# A nanobody against the helical face of a RelE/ParE toxin

The surface covered by this nanobody was a largely helical patch on a bacterial RelE/ParE family toxin from a type II toxin-antitoxin system. It combined aromatic and aliphatic side chains with charged lysine, arginine and glutamate residues.

Target sequence: MRIFKTKWFAREASSHGISDDELYQAIQSALQGKVVDLGGGVYKKRLNKNRDRAIILTKSAGYWFYTFLYAKQDMANINHRELMGFRELAKHYANLSEEKTTVLVKSKELVEIYDDSKK

Starting nanobody: EVQLVESGGGVVQPGGSLRLSCAASGFLIISSDMSWVRQAPGKGPEWVSSIGWVGGRKMYADSVKGRFTISRDNSKNTLYLQMNSLRPEDTALYYCAKDFDPSSVNFRSSQGTLVTVSS

Co-folded model of the target and the binder:
Amino acid sequence: MRIFKTKWFAREASSHGISDDELYQAIQSALQGKVVDLGGGVYKKRLNKNRDRAIILTKSAGYWFYTFLYAKQDMANINHRELMGFRELAKHYANLSEEKTTVLVKSKELVEIYDDSKK
Amino acid sequence: EVQLVESGGGVVQPGGSLRLSCAASGFLIISSDMSWVRQAPGKGPEWVSSIGWVGGRKMYADSVKGRFTISRDNSKNTLYLQMNSLRPEDTALYYCAKDFDPSSVNFRSSQGTLVTVSS
């Protein structure tokens, strides 16, 4: 299992006081079903004592990408146009090769926060 | 590495139209806030337009509202600026920017494309 956050998400998470440990724990909770499945590989997860929402994308073989963070007070729900955009992004991530993923990590467009293979 | 390459500039008469393009590599345009910024001779940079990655929310400077349209093609990783009803005061070097911060002057990563509006 590998967990990533986008550069944009990393900045927002830092400003909201959300640690990588909380992000890791949230994926463990999501694997137990404590998550909202929005379809198309897109999930919504509560963070920061229910004050924030994260949009998380999955790829087959246990890859998780934190992509968007919003405060509950700032947005009631993701609208249809936004959800379609996240589903499109999930398709892009699902089609990334390991080489292209490495390029994004090297350019710091993705930050890896957990890699189970490195035990 | 992040690279942005602008094109489509040229010389046009007042009232004319141009379409600018910005080809991106090293990151996914779908996952970034993208902006057009212009710099007229002897002036500082001026924000022109932005498109938000979530939902594609479009924003414009008051000086260009109703005349300019920002758009993107996520499959081509390309940002566009359609400029209609051009005026001499639109003459500037136009460049695109990833994650533009109006409080920062340090994120021009490209040569831009020159637009000259003159009779």
């Amino acid at each position: 299992m590998r967990i990533f956050k986008t550069k944009w998400f990393a900045r927002e998470a830092s400003s909201h006081g959300i640690s990588d440990d909380e992000l890791y724990q949230a994926i463990q909770s999501a694997l137990q079903g404590k998550v909202v499945d929005l379809g198309g590989g897109v999930y919504k997860k509560r963070l920061n004592k229910n004050r924030d929402r994260a949009i998380i994308l999955t790829k087959s073989a246990g890859y998780w990408f934190y992509t968007f963070l919003y405060a509950k007070q700032d947005m009631a729900n993701i609208n249809h146009r936004e959800l379609m955009g996240f589903r499109e992004l999930a398709k892009h991530y699902a089609n990334l090769s390991e080489e292209k993923t490495t390029v994004l990590v090297k350019s710091k467009e993705l930050v890896e926060i957990y890699d189970d293979s490195k035990k | 590495e992040v690279q942005l390459v602008e094109s489509g500039g040229g010389v046009v008469q007042p009232g004319g139209s141009l379409r600018l393009s910005c080809a991106a590599s090293g990151f996914l345009i779908i996952s970034s806030d993208m902006s057009w910024v212009r710099q007229a001779p002897g002036k500082g940079p001026e924000w022109v337009s932005s498109i938000g990655w979530v939902g594609g929310r479009k924003m414009y400077a008051d000086s260009v509202k109703g005349r300019f349209t920002i758009s993107r093609d996520n499959s081509k990783n390309t940002l566009y600026l359609q400029m209609n009803s051009l005026r001499p005061e639109d003459t500037a070097l136009y460049y695109c920017a990833k994650d533009f911060d109006p409080s920062s002057v340090n994120f021009r990563s490209s040569q831009g494309t020159l637009v000259t509006v003159s009779s």

Numbering runs sequentially along each chain and follows no antibody scheme. All structures, and all verdicts on whether a mutation strengthened, weakened or preserved binding, were computed rather than measured.

At the start, the binder's first loop, CDR1, placed F27 against target E109, L28 against target Y93, I30 against target E88 and L89, and S31 against that same leucine. In CDR2, W53 lay against target W8, T67, F68 and F86, V54 met target F68, E82 and F86, and the G55 backbone hydrogen-bonded to target R81. Binder N74 hydrogen-bonded to target E88, while binder K98 formed a salt bridge with target E109 near the like-charged target K7.

Each variant was built on and compared with the template, meaning the best design so far. Mutations always refer to the binder.

## The rim and the contact with target L89

R57S was predicted to come out behind the template, and it was not kept. Binder R57 had no steady partner on the target, yet with serine there the complex could not be modelled reliably. The contacts did not explain the loss.

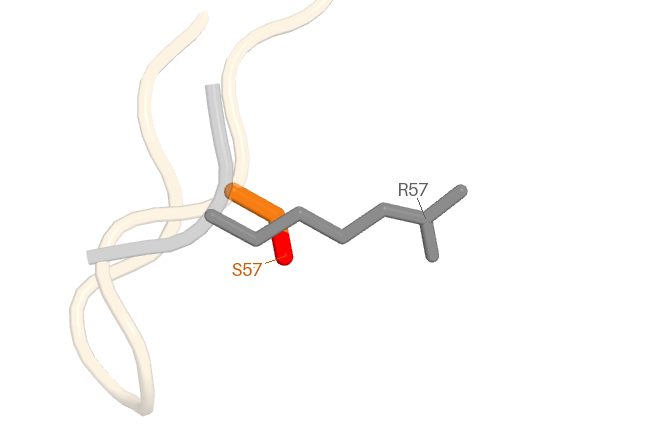
Close-up of R57S, with the old side chain gray and the new one orange; target residues, blue in other close-ups, are too distant to be drawn. These views use one predicted model apiece and draw its polar contacts as dashes; the text goes by what most predictions agree on, which may be fewer bonds.

Applied to the template, S31A/K58T/V105S favored predicted binding, and all three mutations were carried forward. A31 rested against target L89 as serine had, while binder positions 58 and 105 made no lasting contact before or after. The binder's G56 backbone gained a hydrogen bond to target R81. A methyl group may suit a leucine neighbor better than a hydroxyl does, but no mutation could be credited individually.

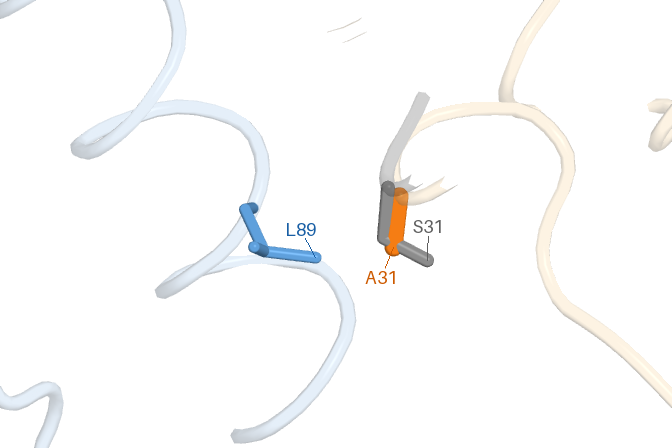
S31A beside target L89.

## The aromatic patch around target W8

For this binder, W53Y/K98T was computed to be roughly binding-neutral, so the template stood. Tyrosine kept the packing on target W8 and T67, gave up F68 and F86, and hydrogen-bonded to target T6 and the T67 backbone. T98 lost the salt bridge to target E109 and only grazed target K7, which now paired with binder D99. Binder V54 shifted from target F68 and E82 to G85, and binder L28 left target L104. The gains and losses plausibly cancelled.

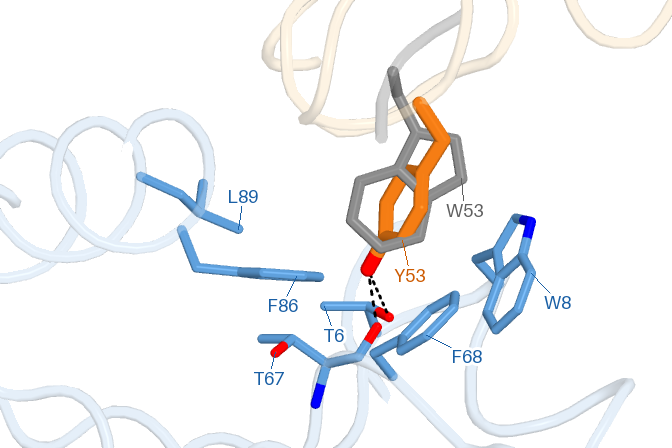
W53Y among target T6, W8, T67, F68 and F86.

The A31L/W53I variant was dropped, as it was predicted to bind far worse. In the template, A31 had touched target L89 and W53 had spanned the aromatic patch; the variant had no dependable binding geometry. Leucine may have crowded a small space, or isoleucine may have covered too little of the patch.

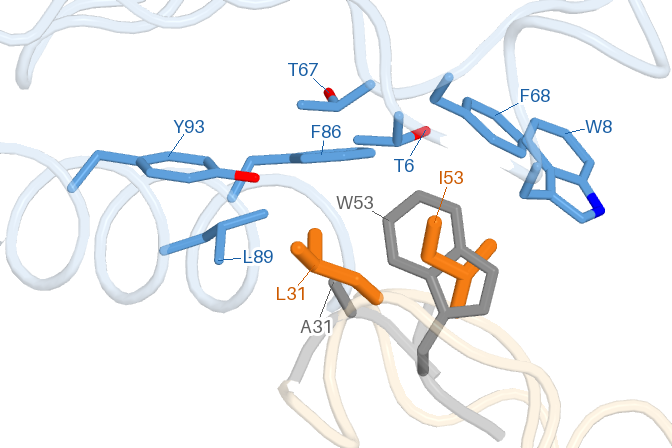
A31L/W53I with target W8, F68, F86, L89 and Y93.

Tested alone, W53R was predicted to come out ahead, and it became the template. Of the tryptophan's partners, arginine retained only target W8. Elsewhere, the binder's A31 backbone gained a hydrogen bond to W8, and binder D99 gained a salt bridge to target K7. Binder V54 exchanged target F68 and E82 for G85, and binder L28 lost target L104.

Arginine's flat, positive end can lie favorably against an indole ring, and the change may also have let neighboring polar groups reach their partners. Broader hydrophobic contact was evidently no guarantee of a better prediction.

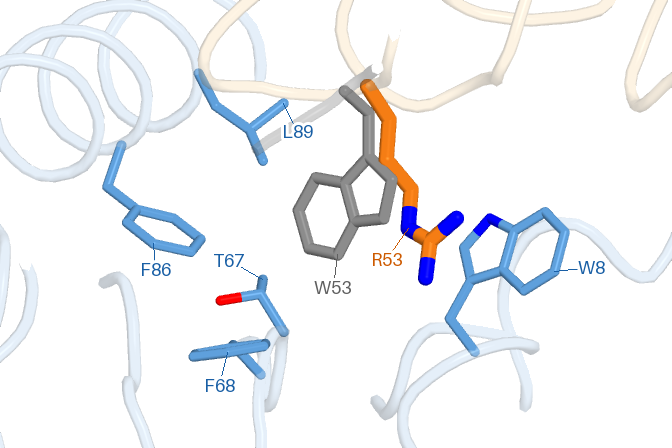
W53R with target W8, T67, F68 and F86.

## CDR1 along the helix bearing target E88 and L89

Introduced into the template, I30L strongly disfavored predicted binding and was discarded. Leucine touched target E88 and L89 just as isoleucine had, so the contacts offered no explanation. The two side chains are isomers that branch at different carbons, and isoleucine's branch next to the backbone may have mattered for the fit or the loop's shape.

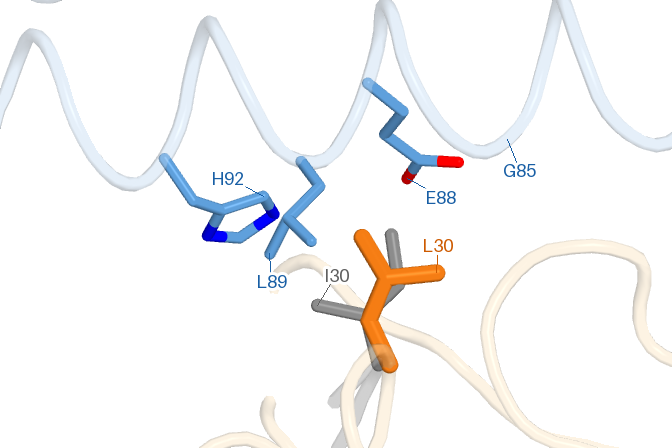
I30L against target G85, E88, L89 and H92.

For this binder, L28N/R53K greatly hindered modelled binding and was not adopted. L28 had leaned on target Y93 and R53 on target W8, but the variant could not be placed with confidence. Asparagine put a polar amide at a hydrophobic contact, while lysine kept arginine's charge without its planar group. Either could have been responsible.

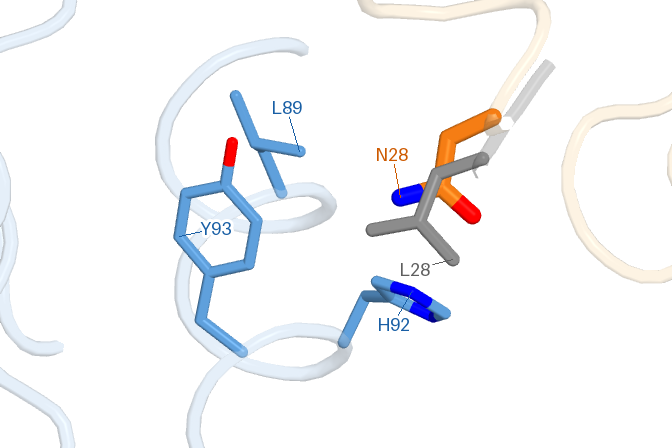
L28N near target L89, H92 and Y93.

The I30Y variant was rejected, with far weaker binding expected. No credible arrangement replaced the isoleucine's packing on target E88 and L89. A long, rigid phenol probably fitted poorly against this helix, consistent with a site sensitive even to the change to leucine.

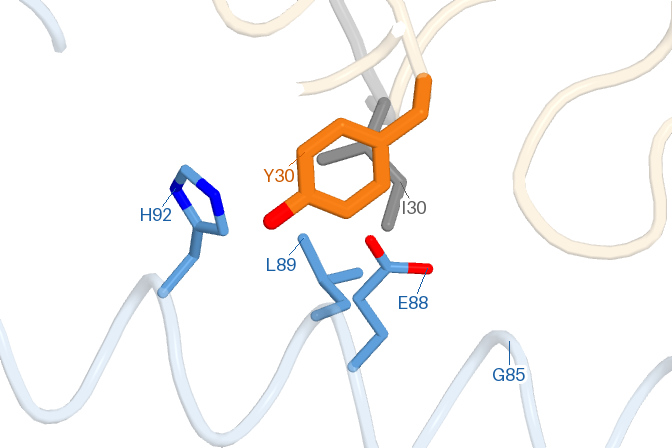
I30Y with target G85, E88, L89 and H92.

## CDR2 and its neighbors, from target R81 to W8

G55Y was predicted to come out about level with the template, which therefore kept glycine. G55 had only brushed target R81, whereas tyrosine packed against both R81 and E82. There seemed to be room for a ring, but covering these flexible, charged side chains may have earned too little to outweigh the loss of glycine's backbone freedom.

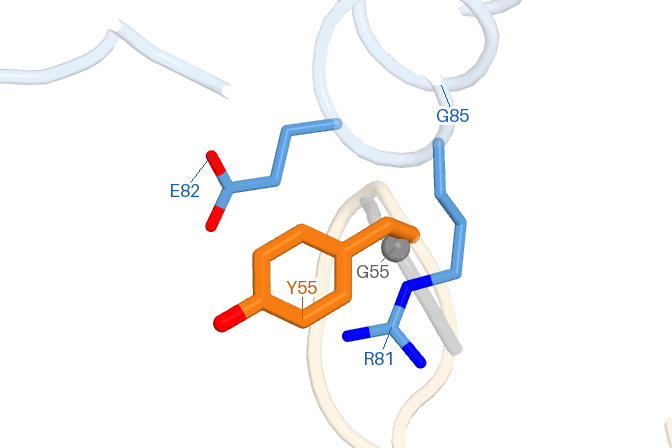
G55Y beside target R81, E82 and G85.

Applied to the template, I30F/G55W heavily disfavored computed binding and was set aside. I30 had met target E88 and L89, and G55 had skimmed target R81; the variant gave no trustworthy complex. The earlier single mutations made position 30 the likelier cause, although tryptophan at 55 was never examined alone.

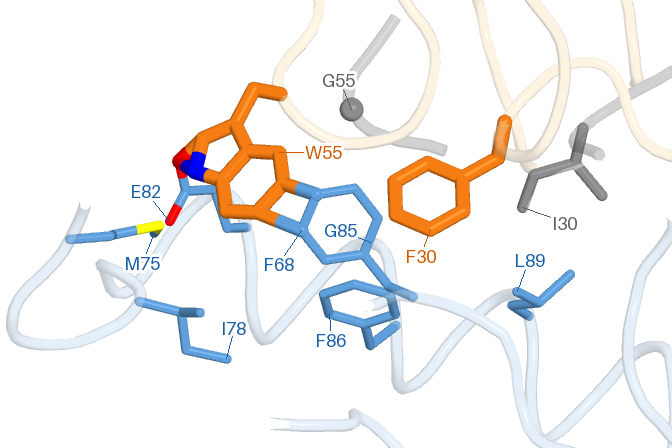
I30F/G55W with target F68, E82, G85, F86 and L89.

For this binder, G52R/R53W/R57S hindered predicted binding, leaving the template unchanged. Position 52 had no stable target contact with either residue, and S57 lost arginine's faint touch on target R81. The restored tryptophan again covered target W8, T67, F68 and F86. Binder V54 returned from target G85 to F68 and E82, and binder A31 regained target L89.

However, the hydrogen bond from A31 to target W8 and the salt bridge from binder D99 to target K7 both disappeared. This reversal supported the idea that those polar contacts were valuable, though R57S had also been unfavorable by itself.

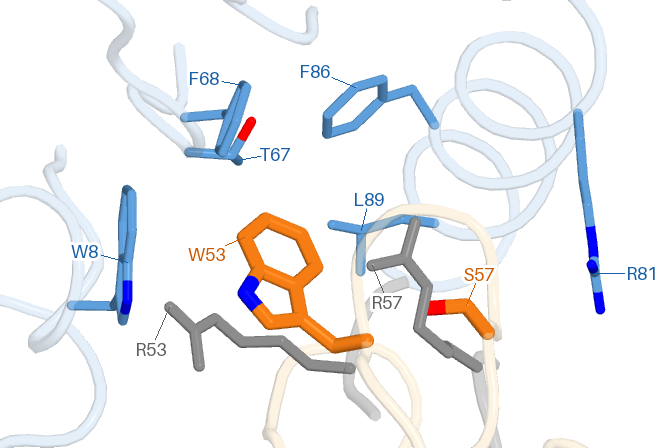
R53W and R57S with target W8, T67, F68, R81 and F86.

The R53F variant was dropped, its predicted binding being far worse. Arginine had rested on target W8, and with phenylalanine the nanobody found no convincing position. Since tryptophan and tyrosine had both been accommodated here, a ring as such was unlikely to be the problem. Phenylalanine lacks the hydrogen-bond donor that those residues and arginine share, which was one possible reason.

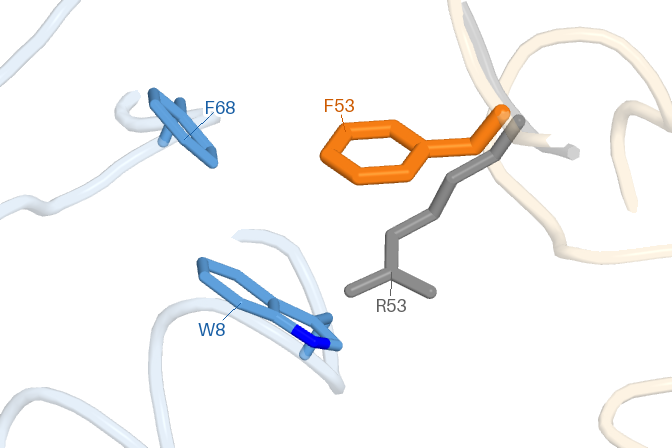
R53F next to target W8 and F68.

V54N/K98N was predicted to finish far behind the template and was not retained. V54 had packed against target G85 and F86, and K98 had paired with target E109; the new contacts could not be assigned reliably. The variant made a hydrophobic contact polar and removed a salt-bridging charge. Any relief of repulsion from target K7 was apparently insufficient.

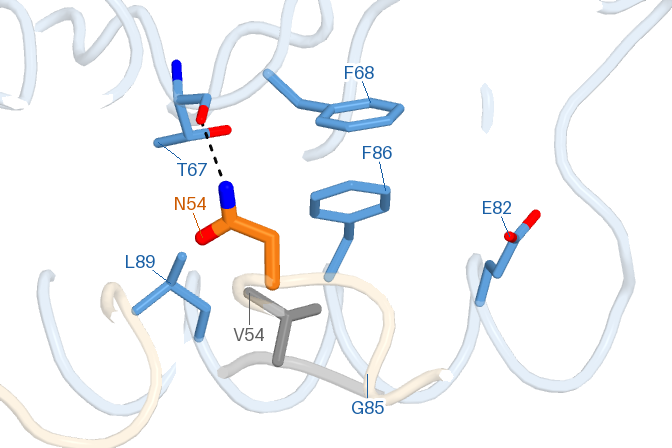
V54N among target F68, E82, G85 and F86.

On the same template, I30F/R53L sharply disfavored modelled binding and was discarded. It replaced both the isoleucine on target E88 and L89 and the arginine on target W8, and no well-defined complex emerged. Each position had already proved sensitive alone, so the loss could not be pinned on either.

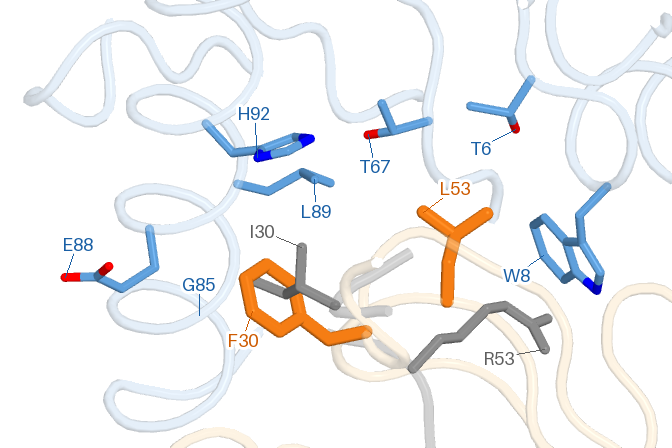
I30F/R53L with target W8, T67, E88, L89 and H92.

For this binder, F27L/V54Y/G55Y severely hindered predicted binding and went no further. F27 had contacted target E109, V54 had met target G85 and F86, and G55 had lain at the edge of target R81. The variant's placement was uncertain. Because G55Y alone had been neutral, suspicion fell on the smaller residue at 27, the larger one at 54, or crowding between adjacent tyrosines.

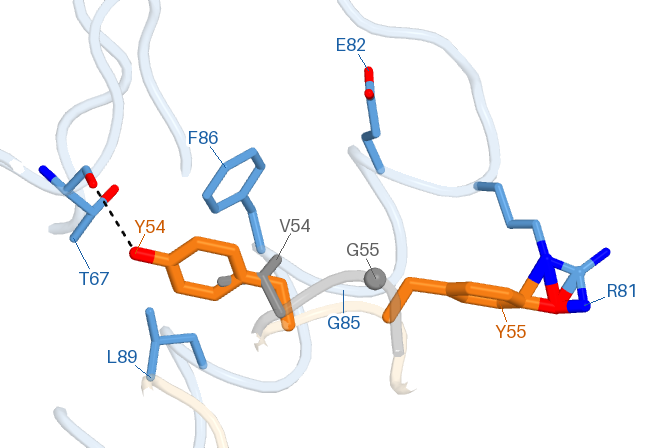
V54Y and G55Y with target R81, E82, G85 and F86.

The V54W/G55Y variant was rejected, being expected to bind far worse. It too lacked a reliable bound structure, this time with binder F27 intact. Comparison with G55Y alone pointed to V54W, at least beside that tyrosine. Target G85 has no side chain and allows a close approach to the helix, which may have suited compact valine while leaving no room for an indole.

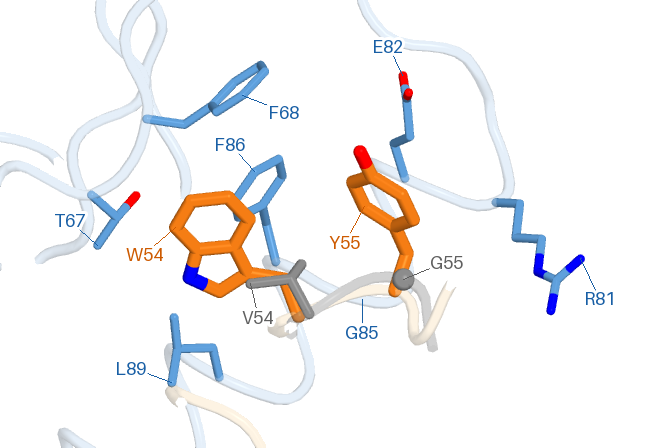
V54W/G55Y with target F68, R81, E82, G85 and F86.

## Positions flanking the binding loops

D33V/R53V/K98W was predicted to come out far behind, and the template stayed. V33 packed against target W8, which aspartate had hardly reached, and V53 met target W8, F68 and F86. W98 touched target E109 but could not form lysine's salt bridge. The binder also lost the L28 contact with target Y93 and the hydrogen bonds from A31 to target W8 and from N74 to target E88. Added hydrophobic packing seemed a poor exchange for these specific interactions.

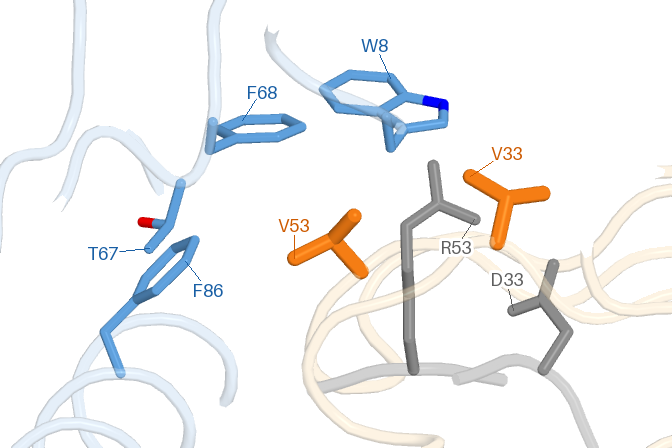
D33V and R53V with target W8, T67, F68 and F86.

Applied to the template, G52R/F107Y favored predicted binding, and both mutations were kept. Neither binder position held a steady target contact before or after, but binder I30 now reached target H92 as well as E88 and L89. An indirect adjustment of the loops was plausible, although the contacts did not reveal which mutation was responsible. G52R had also appeared in an unfavorable variant, alongside different mutations.

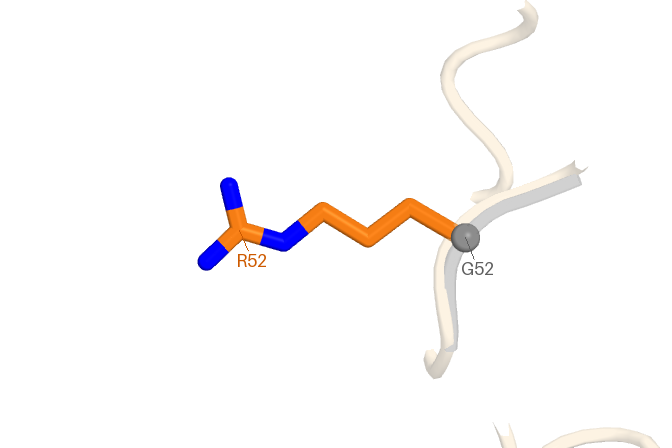
G52R, with no target residue near enough to be drawn.

## The interface as a whole

The best design carried S31A/G52R/W53R/K58T/V105S/F107Y. It was predicted to bind far better than the starting nanobody, and its interface was modelled with confidence.

Final nanobody: EVQLVESGGGVVQPGGSLRLSCAASGFLIIASDMSWVRQAPGKGPEWVSSIRRVGGRTMYADSVKGRFTISRDNSKNTLYLQMNSLRPEDTALYYCAKDFDPSSSNYRSSQGTLVTVSS

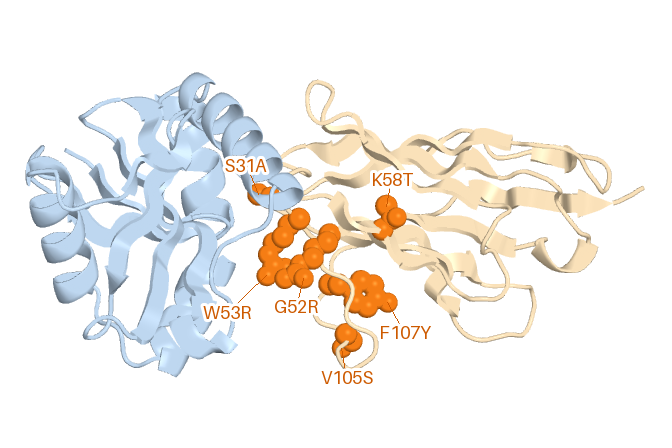
The whole final complex, with the target pale blue, the binder pale orange and the side chains that differ from the start as orange spheres.

Along the target helix, the predictions favored compact, beta-branched hydrophobic residues: binder I30 against target E88, L89 and H92, and binder V54 against target G85 and F86. At target W8 they favored arginine at binder position 53, accompanied by a backbone hydrogen bond from the small A31. The best design also kept binder F27 on target E109, L28 on target Y93 and N74 hydrogen-bonded to target E88, with salt bridges from binder K98 and D99 to target E109 and K7, respectively. None of these supporting positions was tested alone.

The predictions argued against leucine or aromatic rings at binder position 30, phenylalanine at 53 and serine at 57. On the weaker evidence of combined mutations, they also disfavored bulky or polar replacements at 54 and aliphatic residues or lysine at 53. Position 55 accepted tyrosine without benefit. Overall, they favored close fit and well-placed polar partners over additional hydrophobic bulk.